Designing a minibinder for a Rhizobiaceae nucleotide-binding protein

The starting design is a 72-residue minibinder that lays its second strand alongside a strand of the target, a nucleotide-binding protein from Rhizobiaceae. Its first helix rests on the neighboring, largely hydrophobic surface. All structures and outcomes here come from computation, not experiment.

Target: MDSIVKAAEPPRSAAPADGIRLEASRDKESGKGVFPRIRASSPVADRYEPIMLSPEATIYSFTVIHPNPKSGLKPFALVYADFAEDVRVFGRLALAEGERPRIGAPVRVTTAPDATDVNKDYLFVVAEENVQ

Starting binder: MLTIKVSGGFKIEFSSNAKSPSEALDMLKKYIAQELSRSPDPEDKKELKKDFEEAIKELKKFVKEQKEKEKQ

The predicted pose of the binder on its target:
Amino acid sequence: MDSIVKAAEPPRSAAPADGIRLEASRDKESGKGVFPRIRASSPVADRYEPIMLSPEATIYSFTVIHPNPKSGLKPFALVYADFAEDVRVFGRLALAEGERPRIGAPVRVTTAPDATDVNKDYLFVVAEENVQ
Amino acid sequence: MLTIKVSGGFKIEFSSNAKSPSEALDMLKKYIAQELSRSPDPEDKKELKKDFEEAIKELKKFVKEQKEKEKQ
């Protein structure tokens, strides 16, 4: 019988996001990318080749949601982020207190420690900029 | 930047390269769809939809008004 599915303990909650990469596909005919990766079970899977996206992206556009202050929830942002692989991905951007997103700002991909599917449970956070 | 304030003090601020209310509406719809797919509990799904229903309605109205102006 199959092994019992155990709660894997990949305790990466505090780790840097260097090992977290979103997975996309590239259309072999057009060269255009799509996110998320086309599943191998898809009837069109042969048309695509899987690619790993860069760990960082840049903000193309954003919308800041300000929940009702009485809820106790903090503001957060929704973004379209552009990856170097020419793939645009929608996601949530966590904001530090007082932080505001900026068009063109770098963001990094991360996940919650209990994530089971990075392409479903990913989150963006602001990445450091090199201000030289 | 465009800001829409809805009932209960909930507000949405927009900024995009196109500065389009349609893009903000699309983003909000995608967010709600993602959150709904992550929640297994029908009661949580109902609450989430209710929390954002008025914002969606107001954004749709705003998008419609903008499209009417573009036809002039």

Each round changes the best design so far, called the template, and is compared with it.

1. Q: Should I expect Ile12Leu + Met27Glu to boost binding? A: No, expect a steep decline. In the template, binder Ile12 touches target Ile65, while Met27 nestles among target Ser61, Phe62, Leu78, Val79, Tyr80 and Phe90. The variant has no reliable pose. Burying a charge in that greasy patch is a plausible cause.

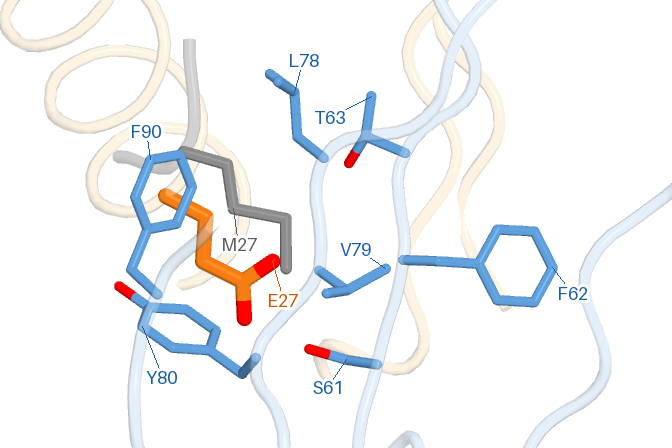
Met27Glu overlaid on the template's pose near target Phe62, Leu78 and Phe90, with the old side chain gray, the new orange and target residues blue. Each close-up shows one of several predicted models, with close polar atoms joined by dashes; the discussion ignores those that don't recur across predictions.

2. Q: Is the Asp26Glu + Ser37Gln variant predicted to bind more strongly? A: No, it appears comparable. Binder position 26 loses its hydrogen bond to target Tyr80, suggesting that bond is dispensable. Position 37 makes no lasting contact before or after.

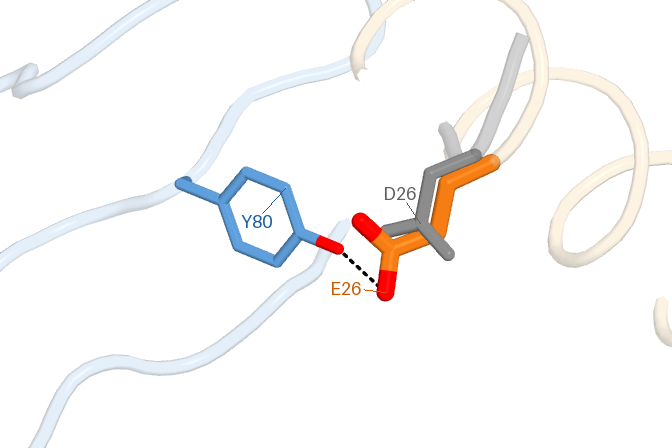
Asp26Glu beside target Tyr80.

3. Q: Does Phe10Tyr + Met27Leu hurt binding? A: Yes, it is predicted to. Binder Phe10 lies against target Ile65 and Pro67, and the variant's placement is uncertain. The added hydroxyl may suit that nonpolar spot poorly, or branched leucine may fit less well than flexible methionine.

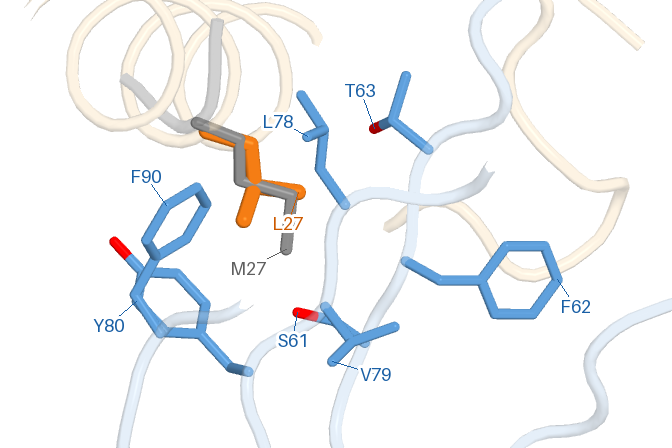
Met27Leu near target Phe62, Leu78 and Phe90.

4. Q: Should I expect Ser16Leu + Tyr31Trp to boost binding? A: No, expect a decline. Binder Ser16 sits against target Ser61, and Tyr31 against target Phe76 and Leu78. Both replacements are bulkier and could crowd the interface, but no dependable pose emerges to show it.

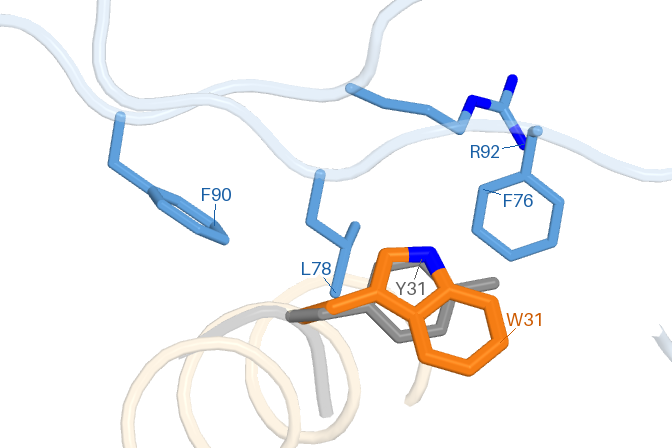
Tyr31Trp near target Phe76 and Leu78.

5. Q: Is the Ala24Val + Phe52Ala variant predicted to bind more strongly? A: No, it looks about the same. Binder position 24 only grazes target Thr63 either way. Position 52, on the second helix, loses a faint touch on target Ile65, while binder Asn17 picks up target Ile103.

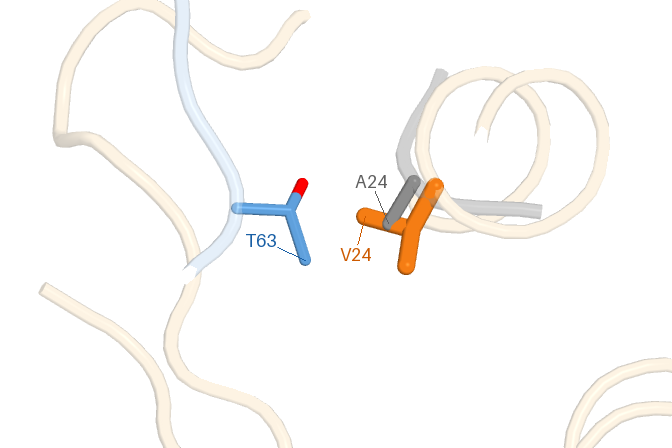
Ala24Val beside target Thr63.

6. Q: Does Ser15Tyr + Asp26Glu hurt binding? A: Yes, the prediction is weaker, with no trustworthy pose. Binder Ser15 pairs backbones with target Phe62 in the template. Since Asp26Glu is tolerated in round 2, suspicion falls on the large ring at position 15.

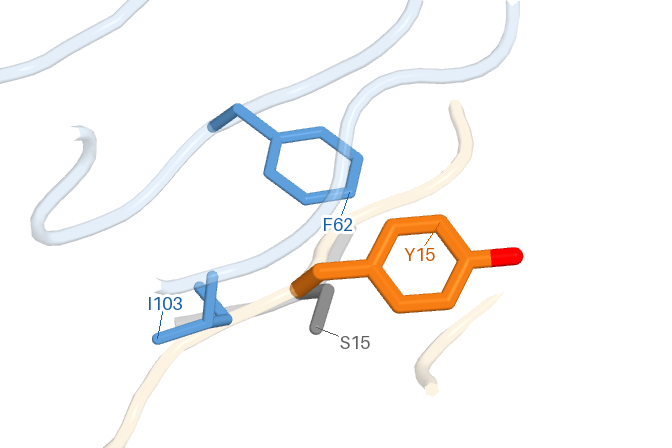
Ser15Tyr near target Phe62 and Ile103.

7. Q: Should I expect Ile12Leu + Ser15Glu to boost binding? A: No, expect essentially no change. Binder Leu12 still touches target Ile65, and Glu15 keeps the backbone bond and packing with target Phe62. This tolerance of Leu12 points to Met27Glu as the likelier problem in round 1.

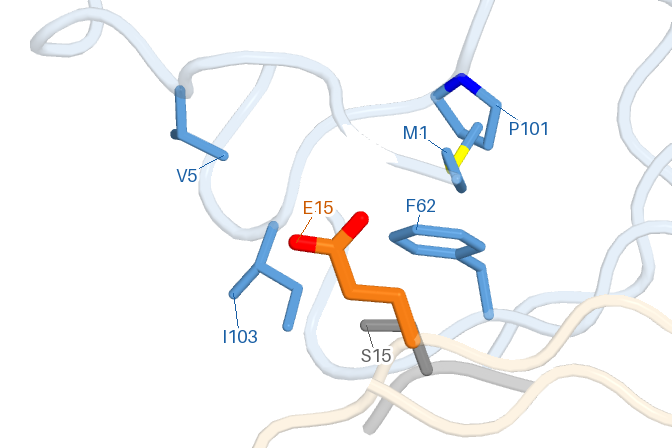
Ser15Glu near target Phe62 and Ile103.

8. Q: Is the Ser15Glu + Glu23Asp variant predicted to bind more strongly? A: Yes, it appears to, and it becomes the template. Binder Glu15 now reaches target Ile103 as well as Phe62. On the helix, the shorter Asp23 leaves target Tyr60 but keeps its hydrogen bond to Ser61 and contact with Tyr80, while binder Asp26 loses its Tyr80 bond. Round 7 hints that Glu15 needs help, though neither change is tested alone.

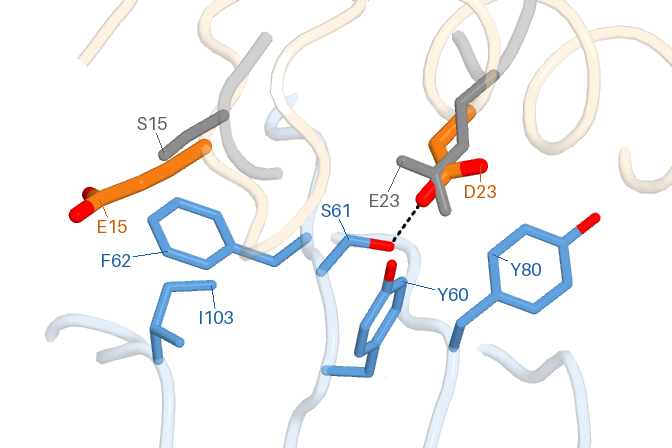
Ser15Glu + Glu23Asp among target Tyr60, Ser61, Phe62, Tyr80 and Ile103.

9. Q: Does Phe14Tyr + Met27Phe hurt binding? A: Yes, it is expected to. Binder Phe14 only brushes target Ser61, Phe62 and Thr63, whereas Met27 is closely surrounded. A rigid ring may not fit methionine's space, though without a settled pose either change could be responsible.

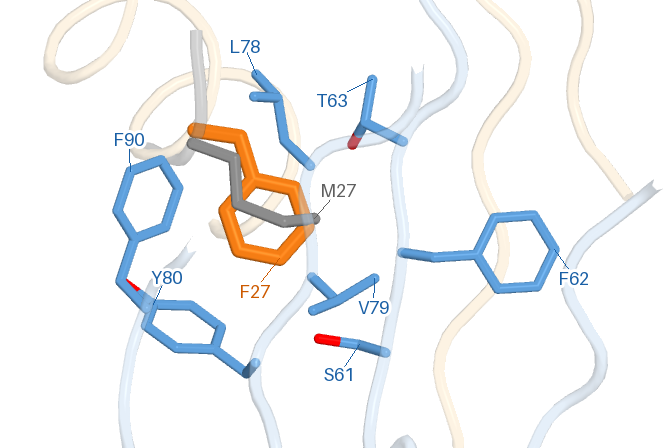
Met27Phe near target Phe62, Leu78 and Phe90.

10. Q: Should I expect Met27Val + Leu28His to boost binding? A: No, expect a large decline and no reliable pose. Valine is probably too short to span binder Met27's contacts. Histidine also brings polarity where binder Leu28 skims the nonpolar target residues Ile65 and Leu78.

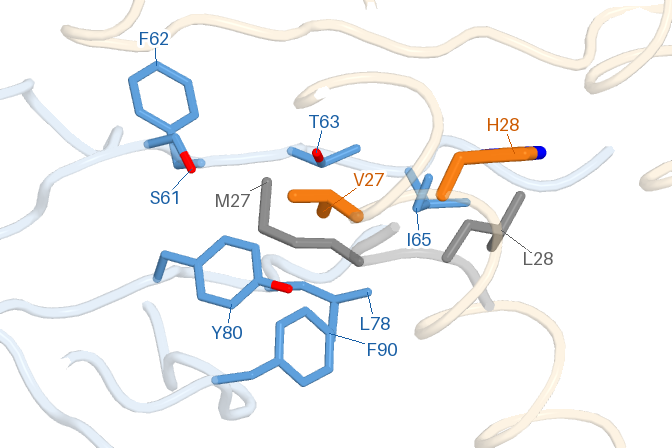
Met27Val + Leu28His near target Ile65, Leu78 and Phe90.

11. Q: Is the Gly9Val + Glu13Lys variant predicted to bind more strongly? A: No, it appears weaker. Binder position 9 loses its light touch on target His66, Pro67 and Pro69. Position 13 switches backbone partner from target Val64 to His66, suggesting the strand has slipped. New contacts, including binder Ser16 bonding to target Thr63, apparently do not compensate.

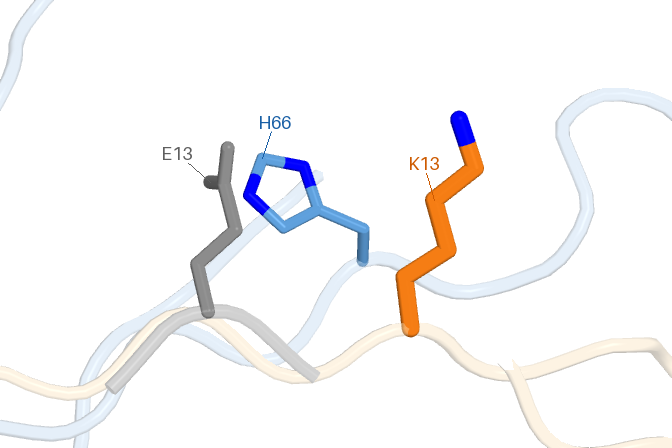
Glu13Lys near target His66, with the old binder overlaid on the new pose.

12. Q: Does Glu13Lys + Lys30Arg hurt binding? A: Yes, a loss is predicted. Binder Arg30 keeps target Phe90 and hydrogen-bonds to Tyr80, which Lys30 merely touches. However, Lys13 again pairs with target His66 instead of Val64, and binder Ile12 loses target Ile65. The repeated shift implicates the charge reversal at 13.

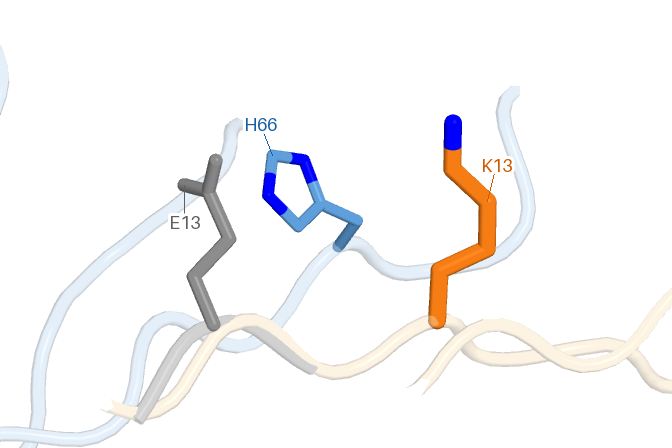
Glu13Lys beside target His66, with the old binder superimposed on the new pose.

13. Q: Should I expect Ile12Trp + Asp23Met to boost binding? A: No, a decline is likely. Binder Trp12 adds target Pro67 to its Ile65 contact. Met23 touches target Tyr60 and Tyr80 but cannot make aspartate's hydrogen bond to Ser61. That loss may matter, though new bonds form elsewhere and the contacts leave the cause open.

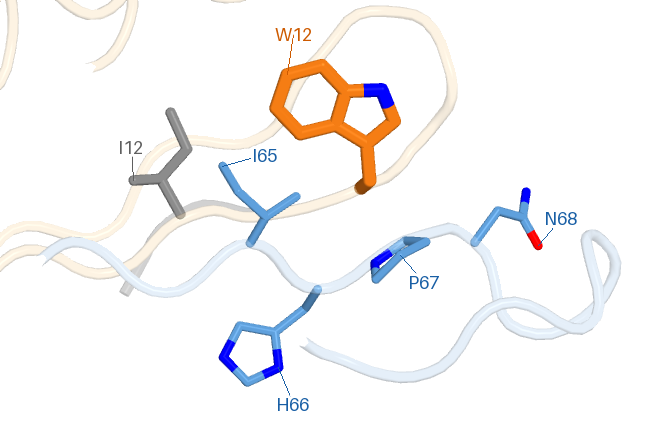
Ile12Trp near target Ile65 and Pro67, with the old binder overlaid on the new pose.

14. Q: Is the Asn17Pro + Asp26Ser variant predicted to bind more strongly? A: Yes, it appears stronger, and both changes enter the template. Binder Pro17 keeps target Tyr60, adds Ile103 and may stiffen its loop. Ser26 hydrogen-bonds to target Tyr80, which Asp26 was only brushing. Binder Phe14 and Leu28 also settle against target Thr63 and Ile65, respectively. Either change could drive the gain.

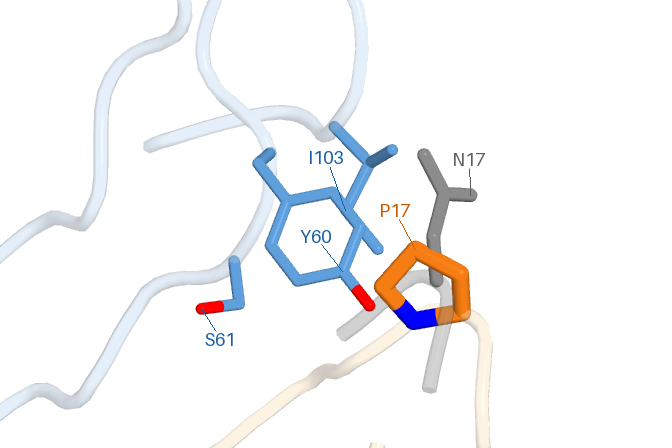
Asn17Pro near target Tyr60 and Ile103.

15. Q: Does Phe10Leu + Lys11Arg hurt binding? A: Yes, it is predicted to. Binder Arg11 keeps the backbone pairing with target His66 and adds a hydrogen bond. But where Phe10 covers target Ile65, Pro67 and Asn68, Leu10 reaches only Pro67. Binder Ala24, Leu28 and Phe52 lose contacts too, suggesting looser packing.

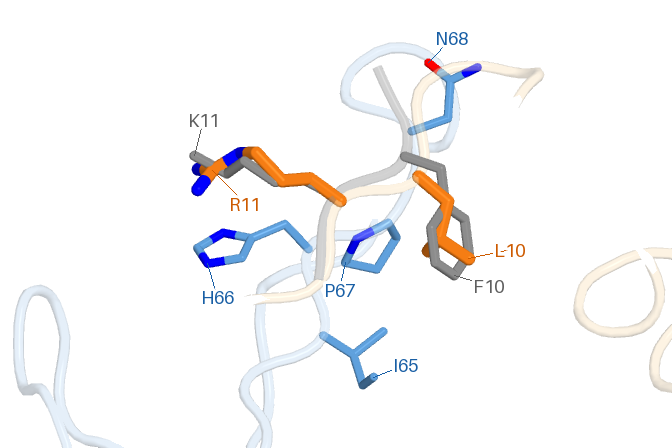
Phe10Leu + Lys11Arg along target Ile65, His66, Pro67 and Asn68.

16. Q: Should I expect Leu28Glu + Tyr31His to boost binding? A: No, expect a sharp drop, with no dependable pose. Binder Leu28 rests on target Ile65, and Tyr31 on target Phe76 and Leu78. A charge and a smaller, polar ring probably cover this hydrophobic surface poorly.

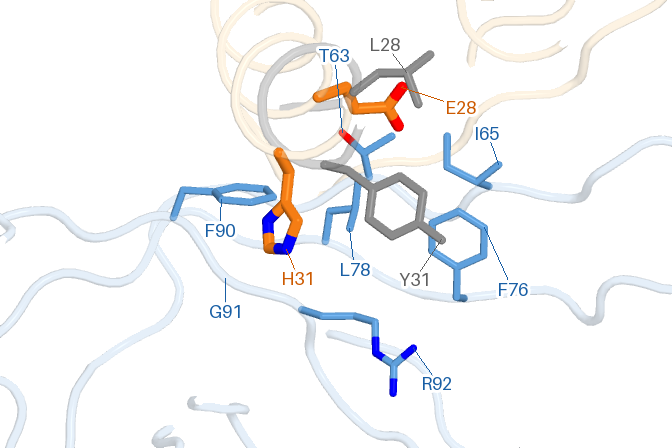
Leu28Glu + Tyr31His overlaid on the template's pose near target Ile65, Phe76 and Leu78.

17. Q: Is the Phe10Met + Asp51Tyr variant predicted to bind more strongly? A: Yes, it appears stronger and becomes the template. Binder Met10 gives up target Pro67 and Asn68 but, unlike Leu10, keeps Ile65. Tyr51 lightly touches target Pro67, Asn68 and Leu73, where Asp51 only skimmed Leu73. Binder Leu28 loses Ile65, and the contacts do not clearly explain the gain.

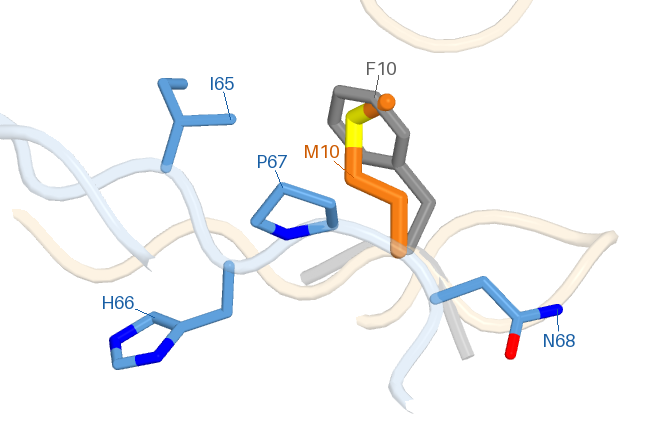
Phe10Met near target Ile65, Pro67 and Asn68.

The best design overall carries Phe10Met + Ser15Glu + Asn17Pro + Glu23Asp + Asp26Ser + Asp51Tyr. It has a confidently modelled interface and is predicted to bind far better than the start.

Final binder: MLTIKVSGGMKIEFESPAKSPSDALSMLKKYIAQELSRSPDPEDKKELKKYFEEAIKELKKFVKEQKEKEKQ

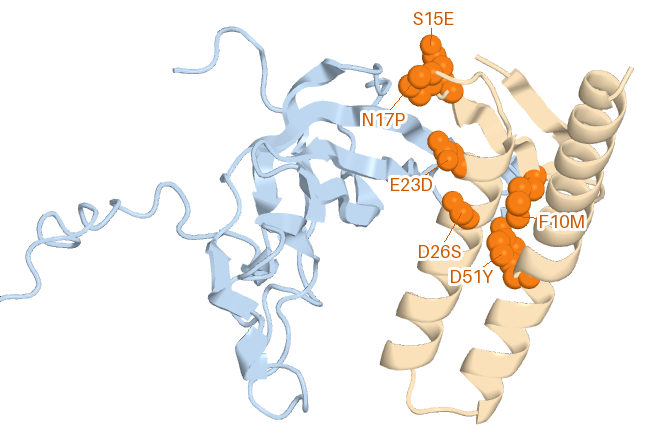
The final complex, with the target pale blue, the binder pale orange and side chains that differ from the start as orange spheres.

What does this target want? The predictions favor a strand whose binder positions 11, 13 and 15 pair with the backbone of target His66, Val64 and Phe62. They prefer glutamate to lysine at 13, and nonpolar side chains at 10 and 12 that reach target Ile65.

On the binder's first helix, they favor Met27 in the patch around target Phe62, Leu78 and Phe90, with Leu28 beside it and Tyr31 over target Phe76 and Leu78. At the rim, short polar Asp23 and Ser26 bond to target Ser61 and Tyr80, while Glu15 and Pro17 cover target Ile103 and Tyr60, respectively.

Because changes come in pairs, individual preferences remain inferences. Still, the predictions argue against replacing Met27, putting polar or charged groups at 28, swapping Tyr31 for histidine or tryptophan, or placing a bulky ring at 15.